Researcher: The target is an HTH hxlR-type domain-containing protein: MRETCVPTGVELKDTGFGYTLSLIGGKYKMIILYWLAEKKVMRHNELKRSIGTISFKTLSLMLKELEADDLIIRKEFPQVPPKVEYSLTERGLSLIPLLNMICDWGEKNSLQPQEGVKKQA

The starting design is a 66-residue minibinder: SDEEIYKEAKEAYKAFERGDEEAEEKLRRMMRENPEFMENFLANLYYKTGLSAAVDRLFDIFEELQ

Predicted structure:
Amino acid sequence: MRETCVPTGVELKDTGFGYTLSLIGGKYKMIILYWLAEKKVMRHNELKRSIGTISFKTLSLMLKELEADDLIIRKEFPQVPPKVEYSLTERGLSLIPLLNMICDWGEKNSLQPQEGVKKQA
Amino acid sequence: SDEEIYKEAKEAYKAFERGDEEAEEKLRRMMRENPEFMENFLANLYYKTGLSAAVDRLFDIFEELQ
């Protein structure tokens, strides 16, 4: 049996749960990681179109933060014009089973009908 | 060619950053004519320079035109 992830007397930010939240919490970081797992390699405009509701500025900031946290790789090819691609690090890939579980829970427990929406697991 | 468009975008951005009044209209035209190219150009520009006043303005212009 695992000990609690929220031990008494420990600030949230210092817990394992709090640490993970600091890396992937918020509106867009999980879905960015999920799309990169799905497509393996994507450019900025491909990510923006796939997410749909995210602004240019917000996506750019999220990608910078994810790179700083070593969850994604930004690869710039030395050509003219430069080509830039994003993909998951090994650390970023290790989060995908967790994200799949989040998706599974959402599908099973949604208060709205979501039949026909199916991921390959 | 993509190389010519890229060179034109860089020159226009540099002029825009310096306050050249004609540069904004040139960048607006490029955004309308080559939106996918300019989207990637602006994203890379943000990465290199951060969110300067010029870059922030161009993001606003691009979003306006979409």

How does it sit?

Modeller: Binder helices 3 and 4 gather around target Phe56 and Lys57, with helix 3 also reaching target Arg74. Helix 1 rests on the target loop from Val80 to Pro82. All structures and outcomes here are computational predictions, judged at the interface rather than measured.

Researcher: What does Asn44Asp + Tyr46Phe do? In helix 3, Asn44 hydrogen-bonds to target Arg74, and Tyr46 touches target Ser60.

Modeller: The variant is superior by the score, and both mutations carry forward. Asp44 forms a salt bridge with target Arg74 and touches Pro82, though it sits near the like-charged Glu76. Phe46 lies against target Ser60, Leu61 and Lys64. Either charge pairing or broader packing could be responsible.

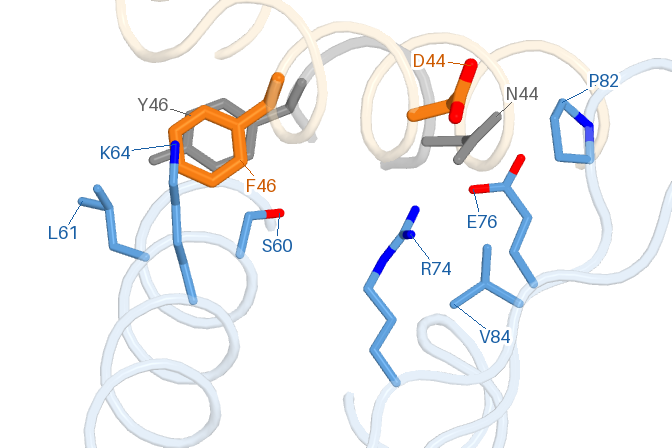
Asn44Asp + Tyr46Phe, with old side chains gray, new ones orange, and target residues, including Leu61 and Arg74, blue. Each close-up shows one of several predicted models, with close polar atoms joined by dashes; some don't hold up in repeat predictions, and the text doesn't count them.

Researcher: And Glu3Tyr + Asp56Tyr? Glu3 in helix 1 grazes target Val80, while Asp56 in helix 4 pairs with target Lys57.

Modeller: It is far inferior to the best design so far. No reliable placement emerges, so its contacts are unknown. Removing the charge facing target Lys57 is a plausible cause.

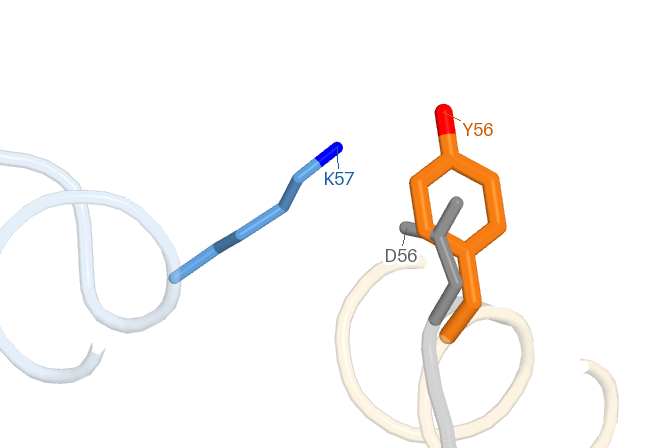
Asp56Tyr beside target Lys57.

Researcher: Binder Leu42, in helix 3, leans on target Phe56. What about Leu42Ile?

Modeller: By the score it is far superior, and it is kept. Ile42 touches the same ring, while binder Asp44 loses its salt bridge. The contacts don't explain the gain, though branching nearer the backbone may fit the ring more snugly.

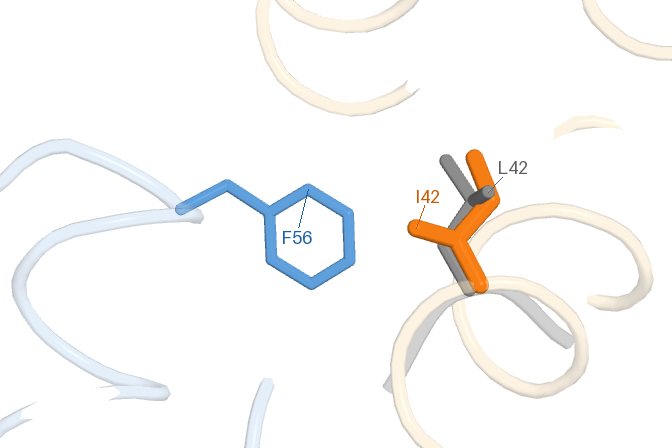
Leu42Ile beside target Phe56.

Researcher: How does Glu39Ile + Phe59Gln fare? Both original residues touch target Phe56, and Phe59, in helix 4, also meets target Lys57 and Ser60.

Modeller: It comes out far inferior. Ile39 contacts target Asn45 and Phe56, while Gln59 keeps target Phe56 and Lys57 but loses Ser60. An amide probably covers this patch less well than a ring, although Ile39 may share the blame.

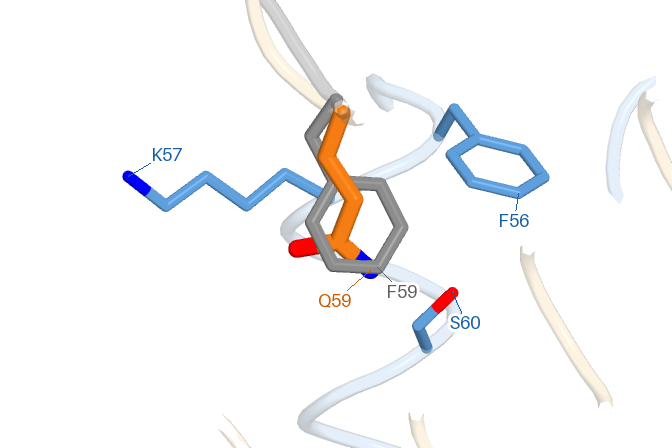
Phe59Gln with target Phe56, Lys57 and Ser60.

Researcher: Phe41Met + Phe59Glu replaces that same ring, plus one in helix 3 that brushes target Pro81. What happens?

Modeller: This variant is also far inferior. Met41 has no lasting target contact, and Glu59 touches target Phe56 and Lys57 without forming a salt bridge. Placing a charge against a nonpolar ring may be costly, but neither mutation is isolated.

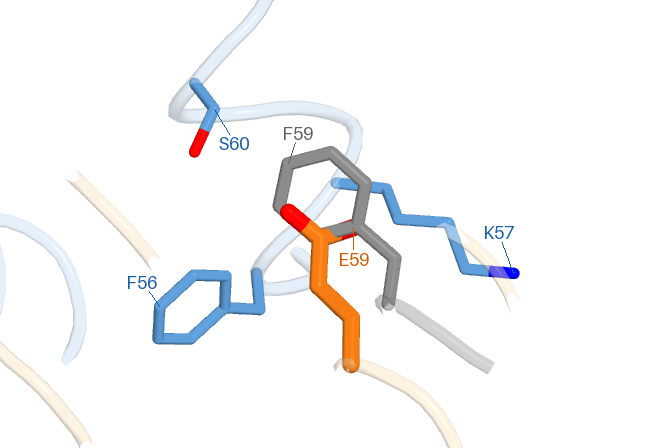
Phe59Glu with target Phe56, Lys57 and Ser60.

Researcher: What of Ile42Met + Asp44Phe? Ile42 meets target Phe56, and Asp44 touches target Pro82 near Glu76.

Modeller: The score rates it far inferior. Met42 still meets target Phe56, and Phe44 lies on target Glu76 and Pro82. However, binder Ala43 leaves target Phe56, and binder Tyr47 loses its hydrogen bond to target Glu67. The longer side chains may unseat helix 3.

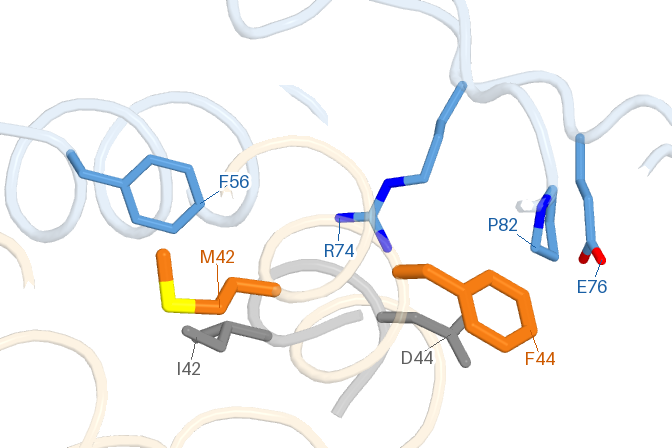
Ile42Met + Asp44Phe with target Phe56, Arg74, Glu76 and Pro82.

Researcher: And Phe46Tyr + Phe59Leu? Phe46 covers target Ser60, Leu61 and Lys64, while Phe59 covers target Phe56, Lys57 and Ser60.

Modeller: It is far inferior to the best design so far. Tyr46 loses target Leu61, and Leu59 loses target Ser60. Thinner packing along this target helix is a likely reason, with either mutation potentially contributing.

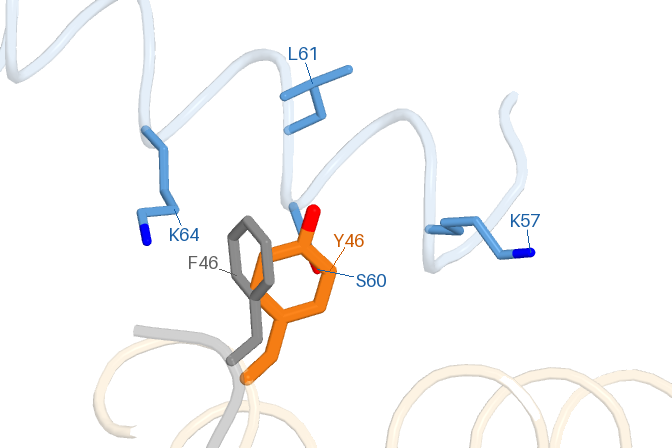
Phe46Tyr with target Lys57, Ser60, Leu61 and Lys64.

Researcher: Binder Asp2 skims target Val80. Binder Tyr47, in helix 3, hydrogen-bonds to target Glu67 and rests against it and Arg74. What does Asp2Met + Tyr47Asp give?

Modeller: A far inferior score. Met2 reaches target Pro81. Asp47 gains a salt bridge to target Arg74, a hydrogen bond to Tyr86 and a backbone hydrogen bond with Lys64, but loses Glu67. These polar links apparently cannot replace the tyrosine.

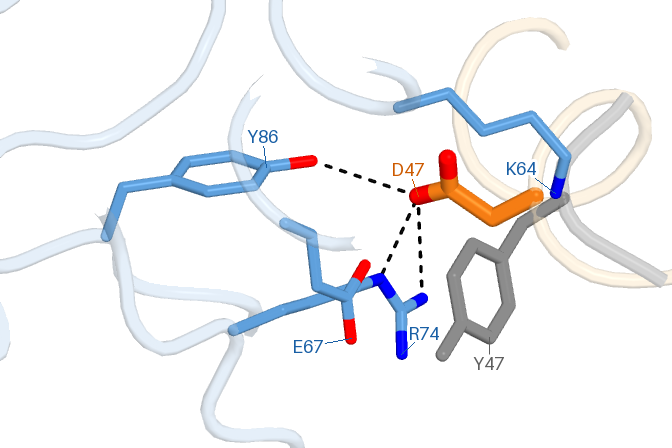
Tyr47Asp with target Lys64, Glu67, Arg74 and Tyr86.

Researcher: What about Tyr47Asp alone, changing that same partner of target Glu67 and Arg74?

Modeller: Again it is far inferior, so this mutation suffices for a large loss. Asp47 pairs with target Arg74 but also puts a negative charge near Glu67. Tyrosine probably suits this mixed-charge site because it packs and donates a hydrogen bond while staying neutral.

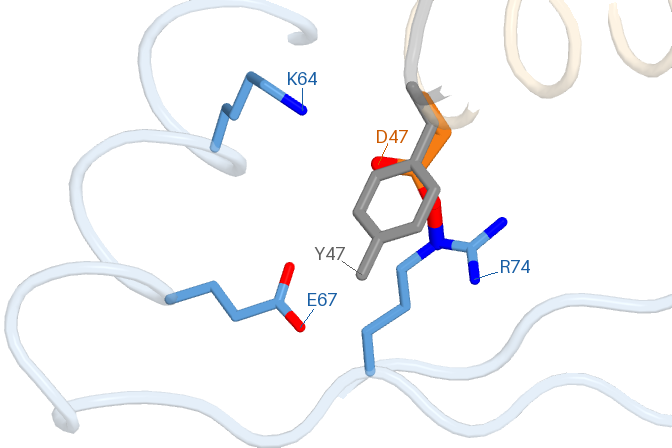
Tyr47Asp with target Lys64, Glu67 and Arg74.

Researcher: How about Asp2Phe + Phe46Tyr? Asp2 hardly reaches target Val80, and Phe46 sits on target Ser60, Leu61 and Lys64.

Modeller: By the score, it is far inferior. Both new residues keep those contacts, though binder Asn40 loses target Pro81 and binder Glu63 loses target Lys48. Both variants restoring Tyr46 fare poorly, suggesting its hydroxyl is unwelcome, but each carries another mutation.

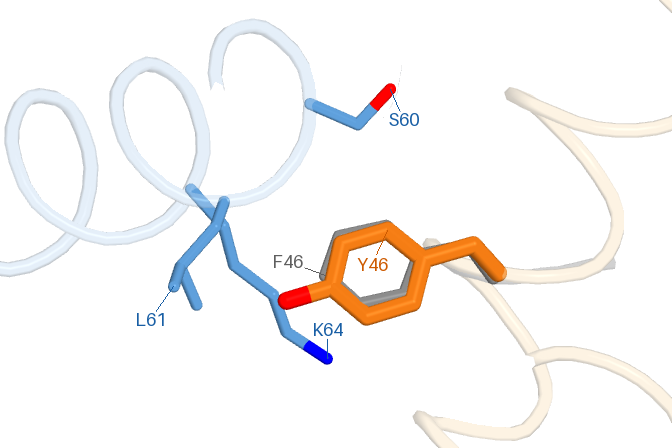
Phe46Tyr with target Ser60, Leu61 and Lys64.

Researcher: What does Asp56Pro do, where the aspartate pairs with target Lys57?

Modeller: That variant is far inferior. Pro56 holds no stable target contact, and binder Glu63 loses its salt bridge to target Lys48. Proline removes the charge and lacks a backbone amide hydrogen, so it may also disturb helix 4.

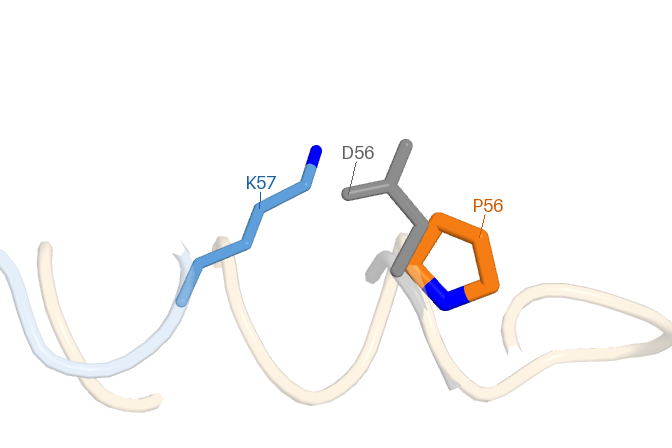
Asp56Pro beside target Lys57.

Researcher: And Glu3Tyr + Asn34His? Glu3 now rests on target Val80, while Asn34, in a binder loop, has no regular target partner.

Modeller: The score is about level, and neither mutation is kept. Neither new residue holds on to the target, suggesting these positions are peripheral. That also points to Asp56Tyr as the likelier problem in the earlier pairing with Glu3Tyr.

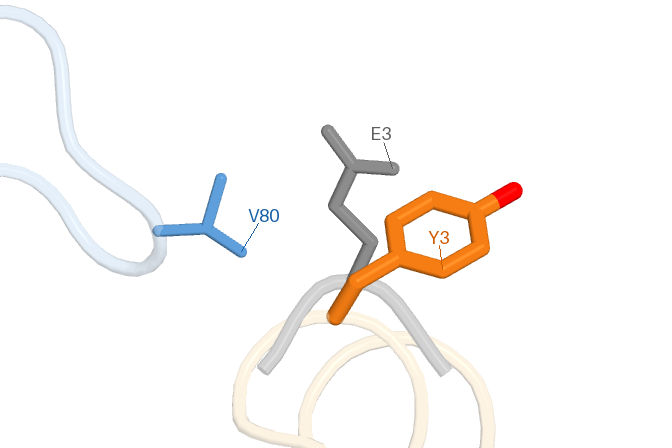
Glu3Tyr with target Val80.

Researcher: What about Tyr6Phe + Glu63Arg? Tyr6 touches target Val80 and Pro81. Glu63, in helix 4, pairs with target Lys48, touches Ser55 and hydrogen-bonds to the Phe56 backbone.

Modeller: It is inferior by the score. Phe6 keeps its loop contacts and adds target Pro82, whereas Arg63 loses its hold on the target. The charge reversal is the likelier cause, since a lysine and a backbone amide both suit a carboxylate.

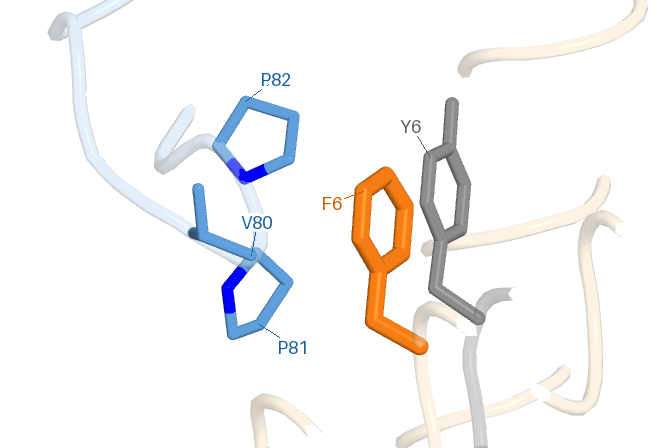
Tyr6Phe with target Val80, Pro81 and Pro82.

Researcher: How does Ile42Met fare alone, at the contact with target Phe56?

Modeller: It is far inferior to the best design so far. Met42 still touches the ring, but binder Ala43 loses that contact, and binder Tyr47 stops packing against target Glu67. Isoleucine outscores both leucine and methionine, so shape seems to matter beyond hydrophobicity.

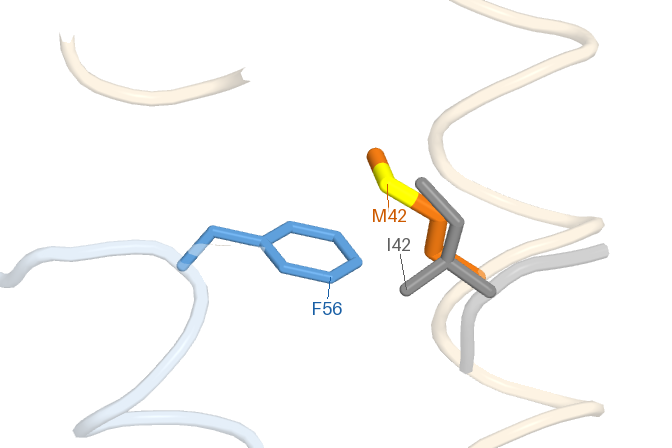
Ile42Met beside target Phe56.

Researcher: And Asn40Asp + Glu63Asp? Asn40, in helix 3, touches target Pro81, and Glu63 engages target Lys48, Ser55 and the Phe56 backbone.

Modeller: This variant is superior by the score, and both mutations are kept. Asp40 retains target Pro81 and adds a salt bridge to Arg43. Asp63 preserves the glutamate's contacts and also nestles against target Phe56. Binder Glu39 gains a hydrogen bond to target His44. The new charge pair, the shorter acid or both may help.

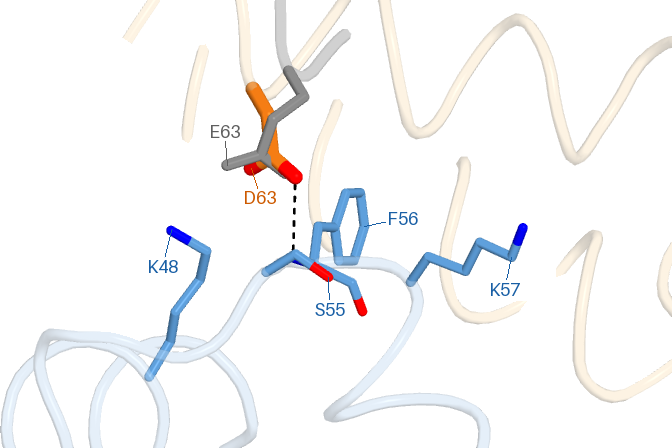
Glu63Asp with target Lys48, Ser55, Phe56 and Lys57.

Researcher: Binder Ala43, in helix 3, touches target Phe56. What does Ala43Leu do?

Modeller: It scores about the same and is not kept. Leu43 meets target His44 instead. Salt bridges disappear between binder Lys48 and target Glu76, and between binder Asp63 and target Lys48. The new packing may offset those losses.

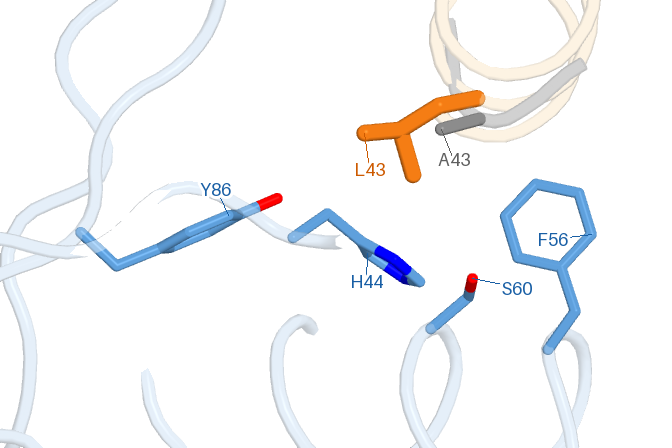
Ala43Leu with target His44, Phe56, Ser60 and Tyr86.

Researcher: Which design is best overall?

Modeller: The one carrying Asn40Asp + Leu42Ile + Asn44Asp + Tyr46Phe + Glu63Asp. It is far superior to the start by the score, with a confidently predicted interface: SDEEIYKEAKEAYKAFERGDEEAEEKLRRMMRENPEFMEDFIADLFYKTGLSAAVDRLFDIFDELQ

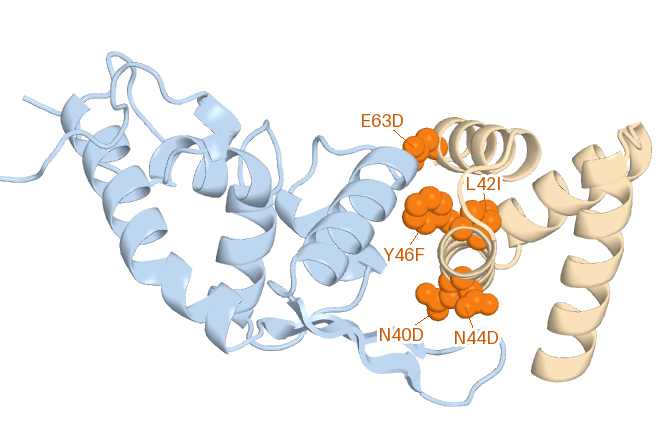
The final complex, with the target pale blue, the binder pale orange and changed side chains as orange spheres.

Researcher: What does this target want from a binder?

Modeller: The predictions favor close nonpolar packing along the target helix from Phe56 to Lys64. On the binder, that means isoleucine at 42, the clearest single gain, and probably phenylalanines at 46 and 59. They also favor binder Tyr47 against target Glu67 and Arg74.

Around this core, they favor binder aspartates at 40, 56 and 63, facing target Arg43, Lys57 and Lys48 respectively, and at 44, near target Pro82. The gains at 40, 44, 46 and 63 come only from paired mutations.

They disfavor methionine at binder position 42, aspartate at 47 and proline at 56. Less certainly, they disfavor tyrosine at 46 or 56, smaller or polar residues at 59, and arginine at 63. An added salt bridge is not predicted to make up for losing a well-fitted side chain.